# Reading a nanobody interface on secondary thiamine-phosphate synthase

The nanobody in this study covered a mixed surface on the secondary thiamine-phosphate synthase enzyme from Methanosarcinales. Two stretches of strand, joined by a glycine-rich loop, offered hydrophobic and acidic side chains, while nearby helices and loops added further charges and places to pack.

Target sequence: MMAVSTHYLSFSTGGNADIIDITDDVSDALSKSGLSGGTATIFAPGATGAVTTIEYESGLISDLKDMLERIAPQNIEYAHNLKWGDGNGHSHVRAALLGPSLSVPFSGGRMQLGTWQQIIFIDLDNRPRDRKLIVQIVGE

Starting nanobody: QVQLQESGGGLVQAGGSLRLSCAASGSLGDNIRVGWYRQAPGKQREFVAISVFGDAYPAGSVKGRFTISRDNAKNTVYLQMNSLEPEDTAVYYCNVNKGVKAYWGQGTQVTVSA

Structure prediction before any mutation:
């Protein structure tokens, strides 16, 4: 018998690749669901947020920001900026490349994450934002 | 269950400076997000600045004038406010986030006179 349990995480960010460790918040939602095995999906509504995993430590956070600047630099011309004038073409491209969702299996009531693997939300917009993520858990 | 107590608010003339402090009851690590928000009368609470891993993320309206900092050994967060303007008048709230869970102080009043 499969159930669906939906939870929301609301918080503020600083923008400009602000990276937040949400592992414990997702784990809390899973615990509240009462489900023992299945899949948890974390989804960031909006075009400038991303969800993935990393080892959440200062060196890798710095390395990730440097990589984003190398691949989709802020200070180049984007067609989005020319058309809409909002200056955040890099934000959209970075978010599309990283993706807005993550699926994490769980069993025994626990996510099957590695020891040094944290779930992160990345705010790629060029300004502070209020964000509301969806954590949807499907299982039994 | 983090308790926060702000101090350092007061009345200051335009162009002046103030330094706000926020004492936290729990241990602060570099990975703990700390921040400041403000609320002017009749307005919604607005973001001022956040810091994590030694990076600072100020709001555009205060960039270059306000600096967030912290002393983890003293479990204290600071907001240095320079070049104050009357529109900076508000109650300033200290904020700590563990993941998405937010803890708030009671606020300290800052009043900037023309």
């Amino acid at each position: 018998m499969m159930a669906v349990s939906t939870h929301y995480l609301s918080f503020s960010t600083g923008g400009n690749a602000d990276i937040i460790d949400i592992t414990d918040d997702v784990s809390d939602a899973l615990s509240k669901s009462g489900l023992s095995g299945g899949t948890a999906t974390i989804f960031a509504p909006g075009a400038t947020g991303a969800v993935t995993t990393i080892e959440y430590e200062s060196g890798l956070i710095s390395d990730l920001k440097d990589m984003l600047e190398r691949i989709a630099p802020q200070n180049i011309e984007y067609a989005h900026n020319l058309k809409w004038g909002d200056g955040n073409g890099h934000s959209h491209v970075r978010a599309a490349l990283l993706g807005p969702s993550l699926s994490v299996p769980f069993s025994g009531g626990r996510m099957q994450l590695g020891t040094w693997q944290q779930i992160i939300f990345i705010d790629l917009d060029n300004r502070p934002r209020d964000r509301k993520l969806i954590v949807q858990i499907v299982g039994e | 269950q983090v308790q926060l107590q702000e101090s350092g608010g007061g009345l200051v003339q335009a162009g002046g400076s103030l330094r706000l402090s926020c004492a936290a009851s729990g241990s602060l690590g570099d990975n703990i997000r700390v921040g400041w928000y403000r609320q002017a009368p009749g307005k919604q609470r607005e973001f001022v600045a956040i810091s994590v891993f030694g990076d600072a993320y100020p709001a555009g309206s205060v960039k270059g004038r306000f600096t967030i900092s912290r002393d983890n050994a003293k479990n204290t967060v600071y907001l240095q406010m320079n070049s104050l303007e009357p529109e900076d008048t508000a109650v300033y709230y200290c904020n700590v986030n563990k993941g998405v869970k937010a803890y708030w102080g009671q606020g300290t009043q800052v009043t900037v006179s023309a």

Nothing here was measured: the structures were predicted, and each mutation was judged by how the model scored the interface. Residues are numbered sequentially along each chain, without an antibody numbering scheme.

All three of the nanobody's binding loops (CDRs) reached the target in the starting model. In CDR1, R33 formed a salt bridge with target D18 and lay against I20. In CDR2, F53 rested on target Y56, E57, S58 and I61, while D55 and Y57 made polar contacts with target K65. In CDR3, V100 met target L9, F11 and D25, and K101 paired with target D25 and D28. From the framework, Y37 touched target S12, and F47 touched target G14 and P128.

Each design was built from, and compared with, the best one so far, called the reference.

## 1. G99→D

With G99→D in CDR3, the design ranked far lower than the starting nanobody. The glycine had only grazed target I20, D21 and D25, and the aspartate variant could not be placed with confidence. A carboxylate here would probably be repelled by the two target aspartates, and any side chain might crowd the site.

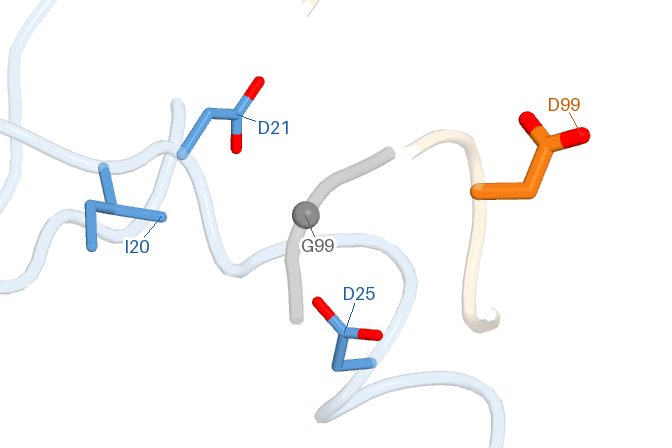
G99→D laid onto the reference pose, with the old residue in gray, the new one in orange, and target I20, D21 and D25 in blue. These views use one predicted model apiece and draw its polar contacts as dashes; some don't hold up in repeat predictions, and the text doesn't count them.

## 2. A59→M

The calculation favored A59→M in CDR2, and this design became the reference. Neither alanine nor methionine kept a steady contact with the target. Nearby, however, binder Y57 began to pack against target K65. The methionine may have acted indirectly on its neighbors, though the contacts do not establish how.

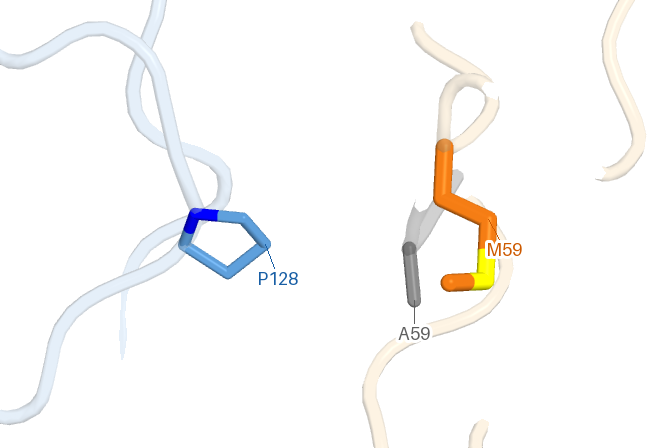
A59→M, shown with target P128.

## 3. G99→Q

The mutation G99→Q was strongly disfavored. Glycine's faint contacts with target I20, D21 and D25 gave way to a model with no reliable binding arrangement. Glutamine is neutral, so charge repulsion cannot explain both this result and design 1. A lack of room, or a need for glycine's unusual backbone freedom, would fit both.

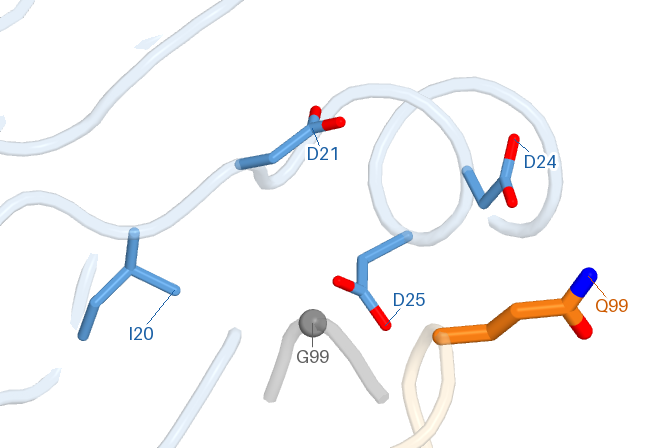
G99→Q superimposed on the reference pose, beside target I20, D21, D24 and D25.

## 4. F53→I and K98→E

Combining F53→I in CDR2 with K98→E in CDR3 gave a design far inferior by the score. Binder F53 had lain against target Y56, E57, S58 and I61, and K98 had brushed target D25. The nanobody now adopted a different pose, in which neither new residue held a steady contact. Branched isoleucine may substitute poorly for a flat ring, and glutamate may be unwelcome near an acidic surface, but their effects could not be separated.

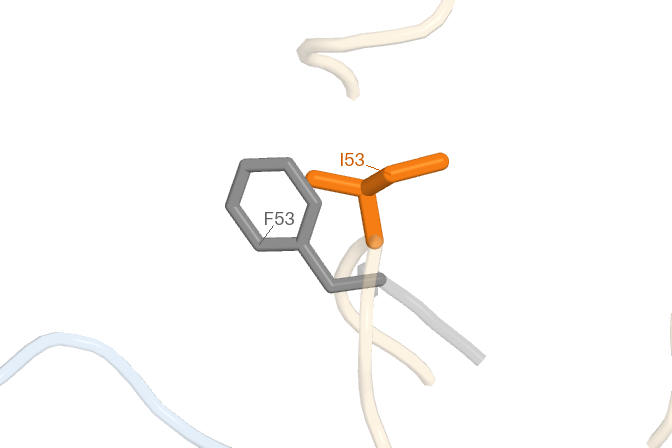
F53→I, with the earlier binder laid onto the new pose and no target residue near enough to draw.

## 5. V100→L

The design carrying V100→L in CDR3 ranked lower. Leucine preserved valine's packing against target L9, F11 and D25, kept the backbone hydrogen bond to D25, and also reached I22. Elsewhere, binder Y57 traded its packing on target K65 for packing on G14. An added contact need not mean a better fit: the longer side chain may have shifted the nanobody on a site that valine already filled well.

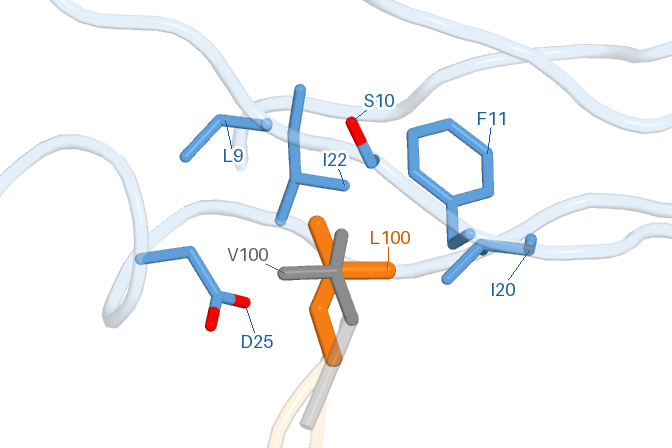
V100→L among target L9, S10, F11, I20, I22 and D25.

## 6. R33→N

R33→N in CDR1 put the design far below the reference. Arginine had supplied a salt bridge to target D18 and packing against I20, whereas asparagine left the nanobody's placement uncertain. Its short, neutral amide probably could not serve the acidic and hydrophobic neighbors at once.

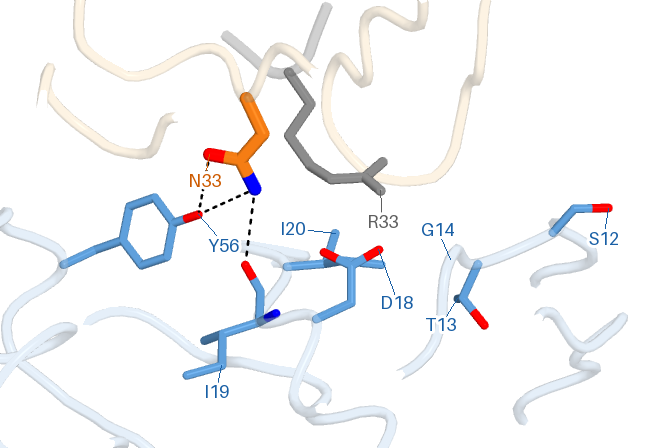
R33→N, with target residues including D18, I20 and Y56.

## 7. R33→H

R33→H ranked higher and joined M59 in the reference. Histidine replaced the salt bridge to target D18 with a hydrogen bond and still lay against I20. Binder I50 gained packing on target G14, while binder Y57 lost its packing on K65.

The salt bridge was therefore dispensable in the model. A compact ring that offers both a hydrogen-bonding edge and a flat face may suit the adjacent D18 and I20 better than a long, flexible chain does.

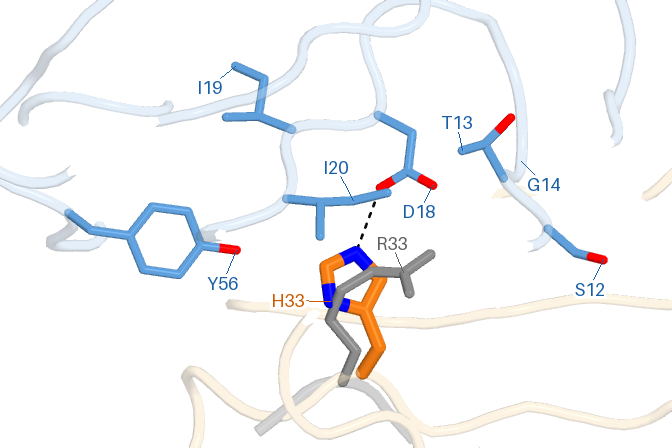
R33→H beside target S12 to G14, D18 to I20, and Y56.

## 8. I50→V and K101→Q

Together, I50→V in CDR2 and K101→Q in CDR3 were superior by the score, and both were carried forward. Where isoleucine had packed against target G14, valine only skimmed G14 and D18. Glutamine gave up lysine's salt bridges to target D25 and D28, retaining just a light touch on D25.

Both positions lost contact, so the contacts do not explain the gain. Exposed salt bridges often contribute little, because charged groups must shed water to form them, but neither mutation was tested alone and neither can take the credit.

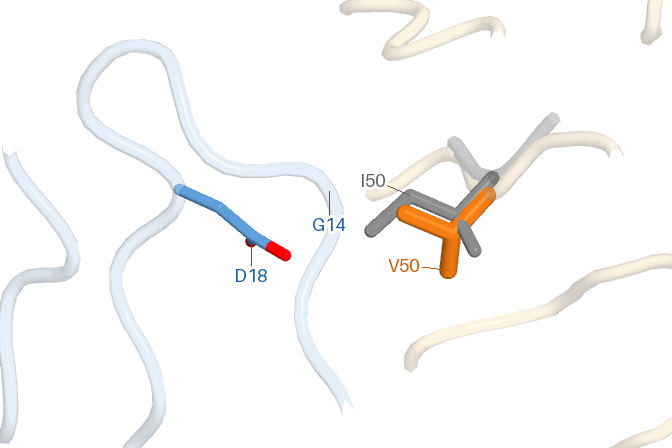
I50→V next to target G14 and D18.

## 9. V100→N

The calculation strongly disfavored V100→N. Valine had nestled against target L9, F11 and D25, with a backbone hydrogen bond to D25, and the variant yielded no dependable pose. Asparagine is similar in size but polar. Placing its amide against leucine and phenylalanine would likely cost hydrogen bonds to water without replacing them.

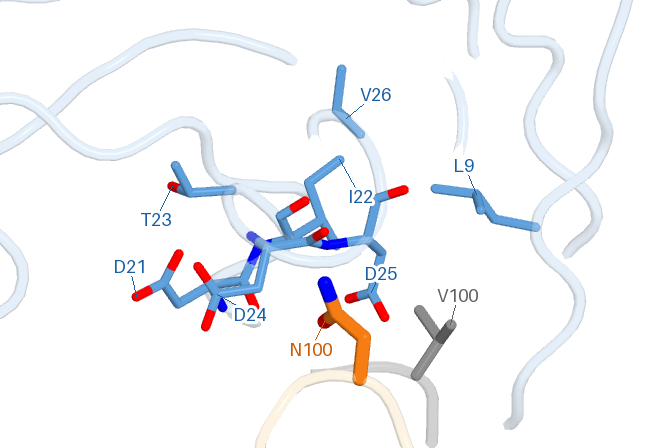
V100→N overlaid on the reference pose, with target L9 and D21 through V26.

## 10. F53→Y and Y57→R

A design with two CDR2 mutations, F53→Y and Y57→R, ranked much lower. In the reference, binder F53 covered target Y56, E57, S58 and I61, while binder Y57 lay on target G14 and D18 and hydrogen-bonded to K65. The variant could not be positioned reliably.

The added hydroxyl at 53 may have lacked room or a partner. Arginine at 57 would also remove an aromatic face and bring positive charge near target K65. Either mutation, or both, could have been responsible.

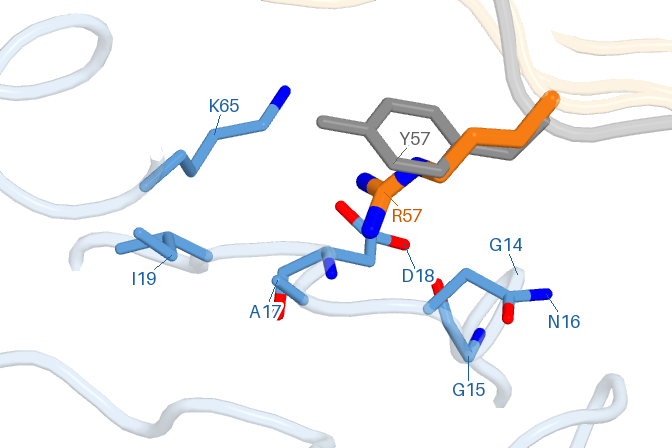
Y57→R laid onto the reference pose, near target G14 through I19 and K65.

## 11. G99→E

G99→E proved far inferior by the score. Glycine had still made only glancing contact with target I20, D21 and D25, and with glutamate the model found no convincing arrangement. Extra reach relative to aspartate did not rescue an acidic residue here. Repulsion may have added to the crowding or backbone strain suggested by glutamine.

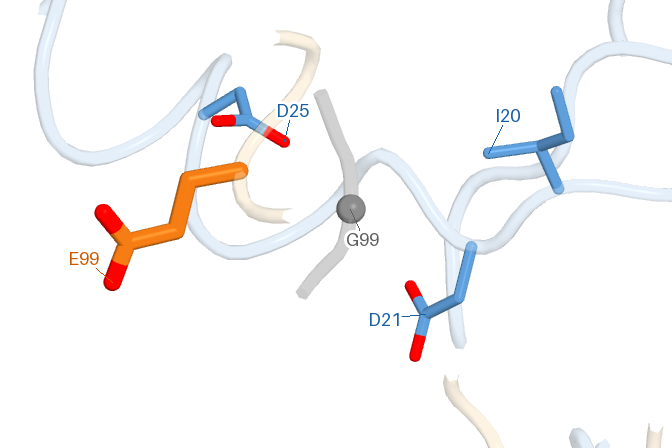
G99→E, shown with target I20, D21 and D25.

## 12. K98→R

The conservative mutation K98→R was disfavored. Lysine and arginine each just brushed target D25, so the contacts offer no explanation. Because the positive charge was retained, the difference may lie in how the broader guanidinium group fitted into CDR3.

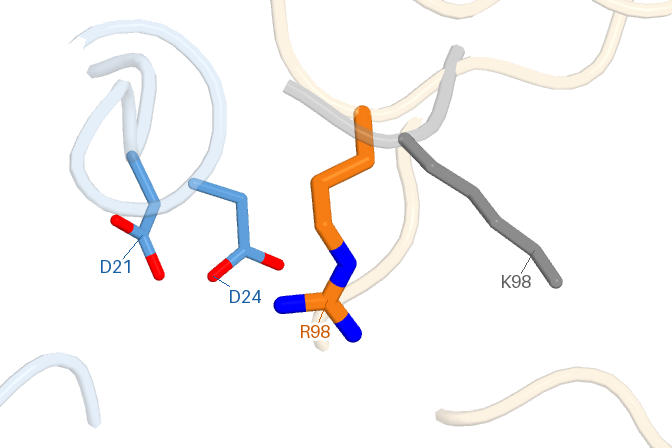
K98→R near target D21 and D24.

## 13. G99→Y

Introducing G99→Y sent the design far down the ranking. Glycine's slight contacts with target I20, D21 and D25 were again replaced by an uncertain pose. A ring might in principle have packed against I20, but tyrosine fared like the acidic and amide side chains. That shared outcome points to space or backbone shape as the likely constraint.

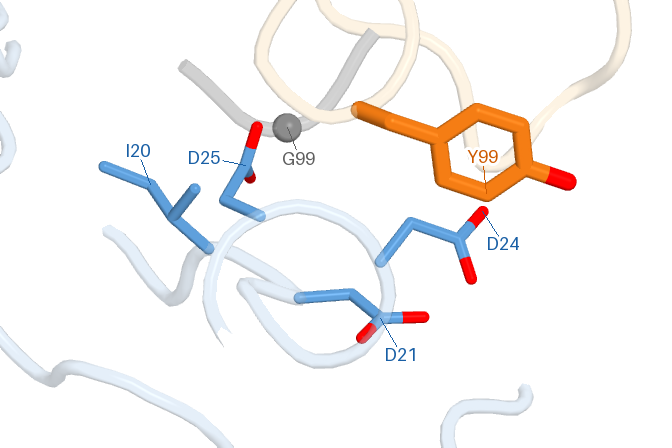
G99→Y placed on the reference pose, alongside target I20, D21, D24 and D25.

## 14. F53→L

On its own, F53→L ranked far lower. Phenylalanine had spanned target Y56, E57, S58 and I61, and with leucine the model lost confidence in the complex. Unlike designs 4 and 10, this one isolated position 53. Hydrophobic character alone was apparently insufficient, which suggests that the patch suits the breadth and flatness of a phenyl ring.

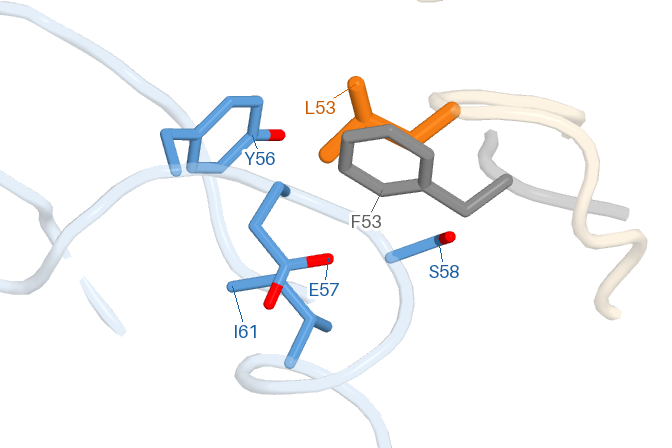
F53→L, with target Y56, E57, S58 and I61.

## 15. H33→R

The reversion H33→R was heavily disfavored. Arginine restored the salt bridge to target D18 in place of histidine's hydrogen bond, and it kept the packing on I20. However, binder N31 lost its packing against target Y56, as did binder F47 against target T13.

The longer side chain may have reached D18 at the expense of the surrounding fit. This drop was larger than the gain in design 7, hinting that histidine mattered more once V50 and Q101 were present.

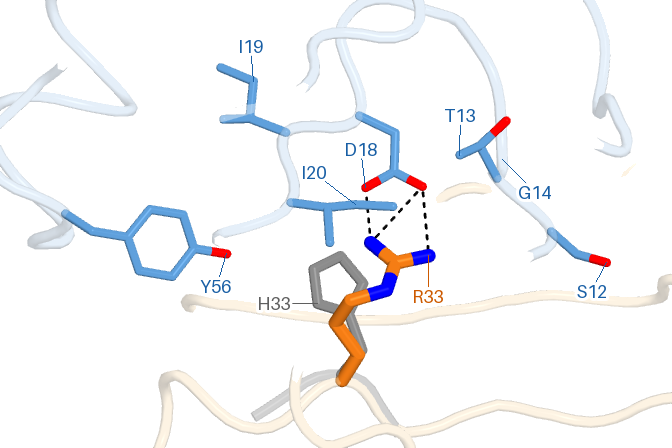
H33→R, with target residues including T13, D18, I20 and Y56.

## 16. Y57→H

By the score, Y57→H was inferior to the reference. Histidine still lay against target G14 and D18, but it hydrogen-bonded to the backbone of G15, whereas tyrosine had bonded to K65. Binder F47 also lost its packing on target T13. The smaller ring seemingly could not cover this loop and reach the helix at the same time.

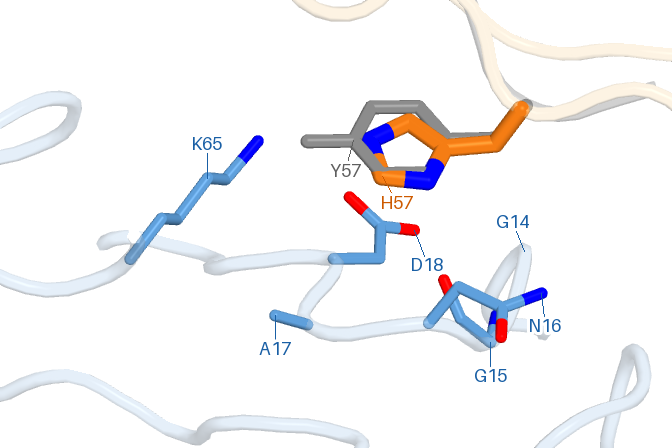
Y57→H beside target G14 through D18 and K65.

## 17. H33→K

With H33→K, the design ranked far lower. Histidine had hydrogen-bonded to target D18 and rested on I20, while the lysine variant had no trustworthy placement. Lysine could in principle pair with D18, so positive charge was evidently not enough. Taken with arginine and asparagine, the result suggests that histidine's shape mattered along with its polarity.

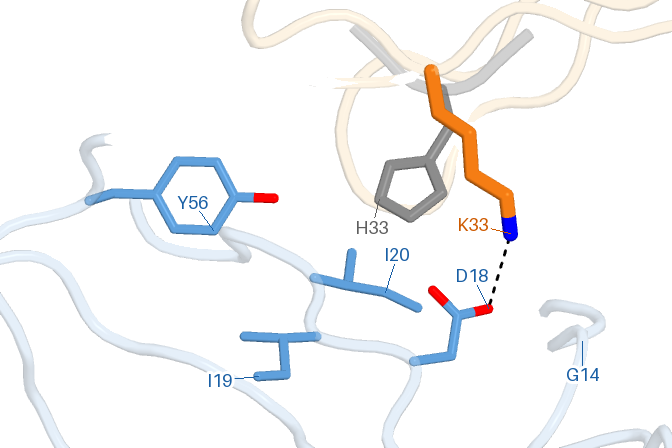
H33→K, shown with target G14, D18, I19, I20 and Y56.

## The best design and what the target wants

Design 8 was the best overall, carrying R33→H, I50→V, A59→M and K101→Q. It ranked far higher than the starting nanobody, and its interface was predicted with confidence.

Final nanobody: QVQLQESGGGLVQAGGSLRLSCAASGSLGDNIHVGWYRQAPGKQREFVAVSVFGDAYPMGSVKGRFTISRDNAKNTVYLQMNSLEPEDTAVYYCNVNKGVQAYWGQGTQVTVSA

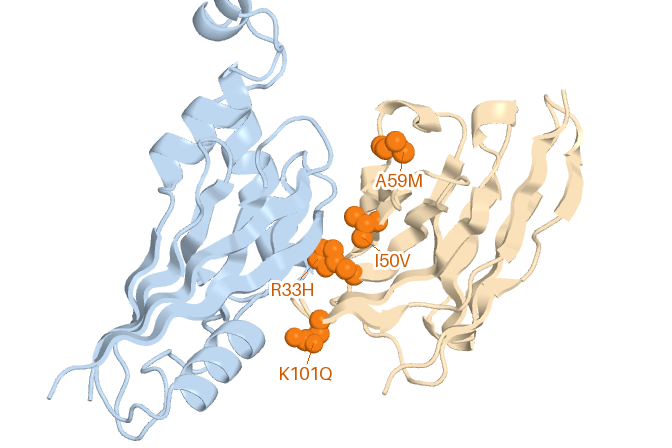
The final complex, with the target in pale blue, the nanobody in pale orange, and side chains that differ from the start as orange spheres.

The predictions favor an interface carried by closely fitted side chains at binder positions 33, 53, 57 and 100. Histidine at 33 serves both target D18 and I20. Phenylalanine at 53 covers target Y56, E57, S58 and I61, and tyrosine at 57 links target G14 and D18 with K65. At 100, a small hydrophobic valine meets target L9 and F11, with a backbone hydrogen bond to D25. Position 99 is best left as glycine, despite its faint contacts.

Other contacts in the final model were never tested by mutation: binder N31 on target Y56, binder F47 on target T13, G14 and P128, and the salt bridge from binder D55 to target K65. The calculation also favors binder M59, and V50 with Q101 as a pair, for reasons that remain unclear.

The predictions argue against adding a side chain at 99, swapping the ring at 53 for an aliphatic group, or placing asparagine or a long cation at 33. They also disfavor a polar residue at 100 and, less sharply, leucine at 100, histidine at 57 and arginine at 98. Although this surface carries several acidic residues, it appears to reward a close fit more than additional salt bridges.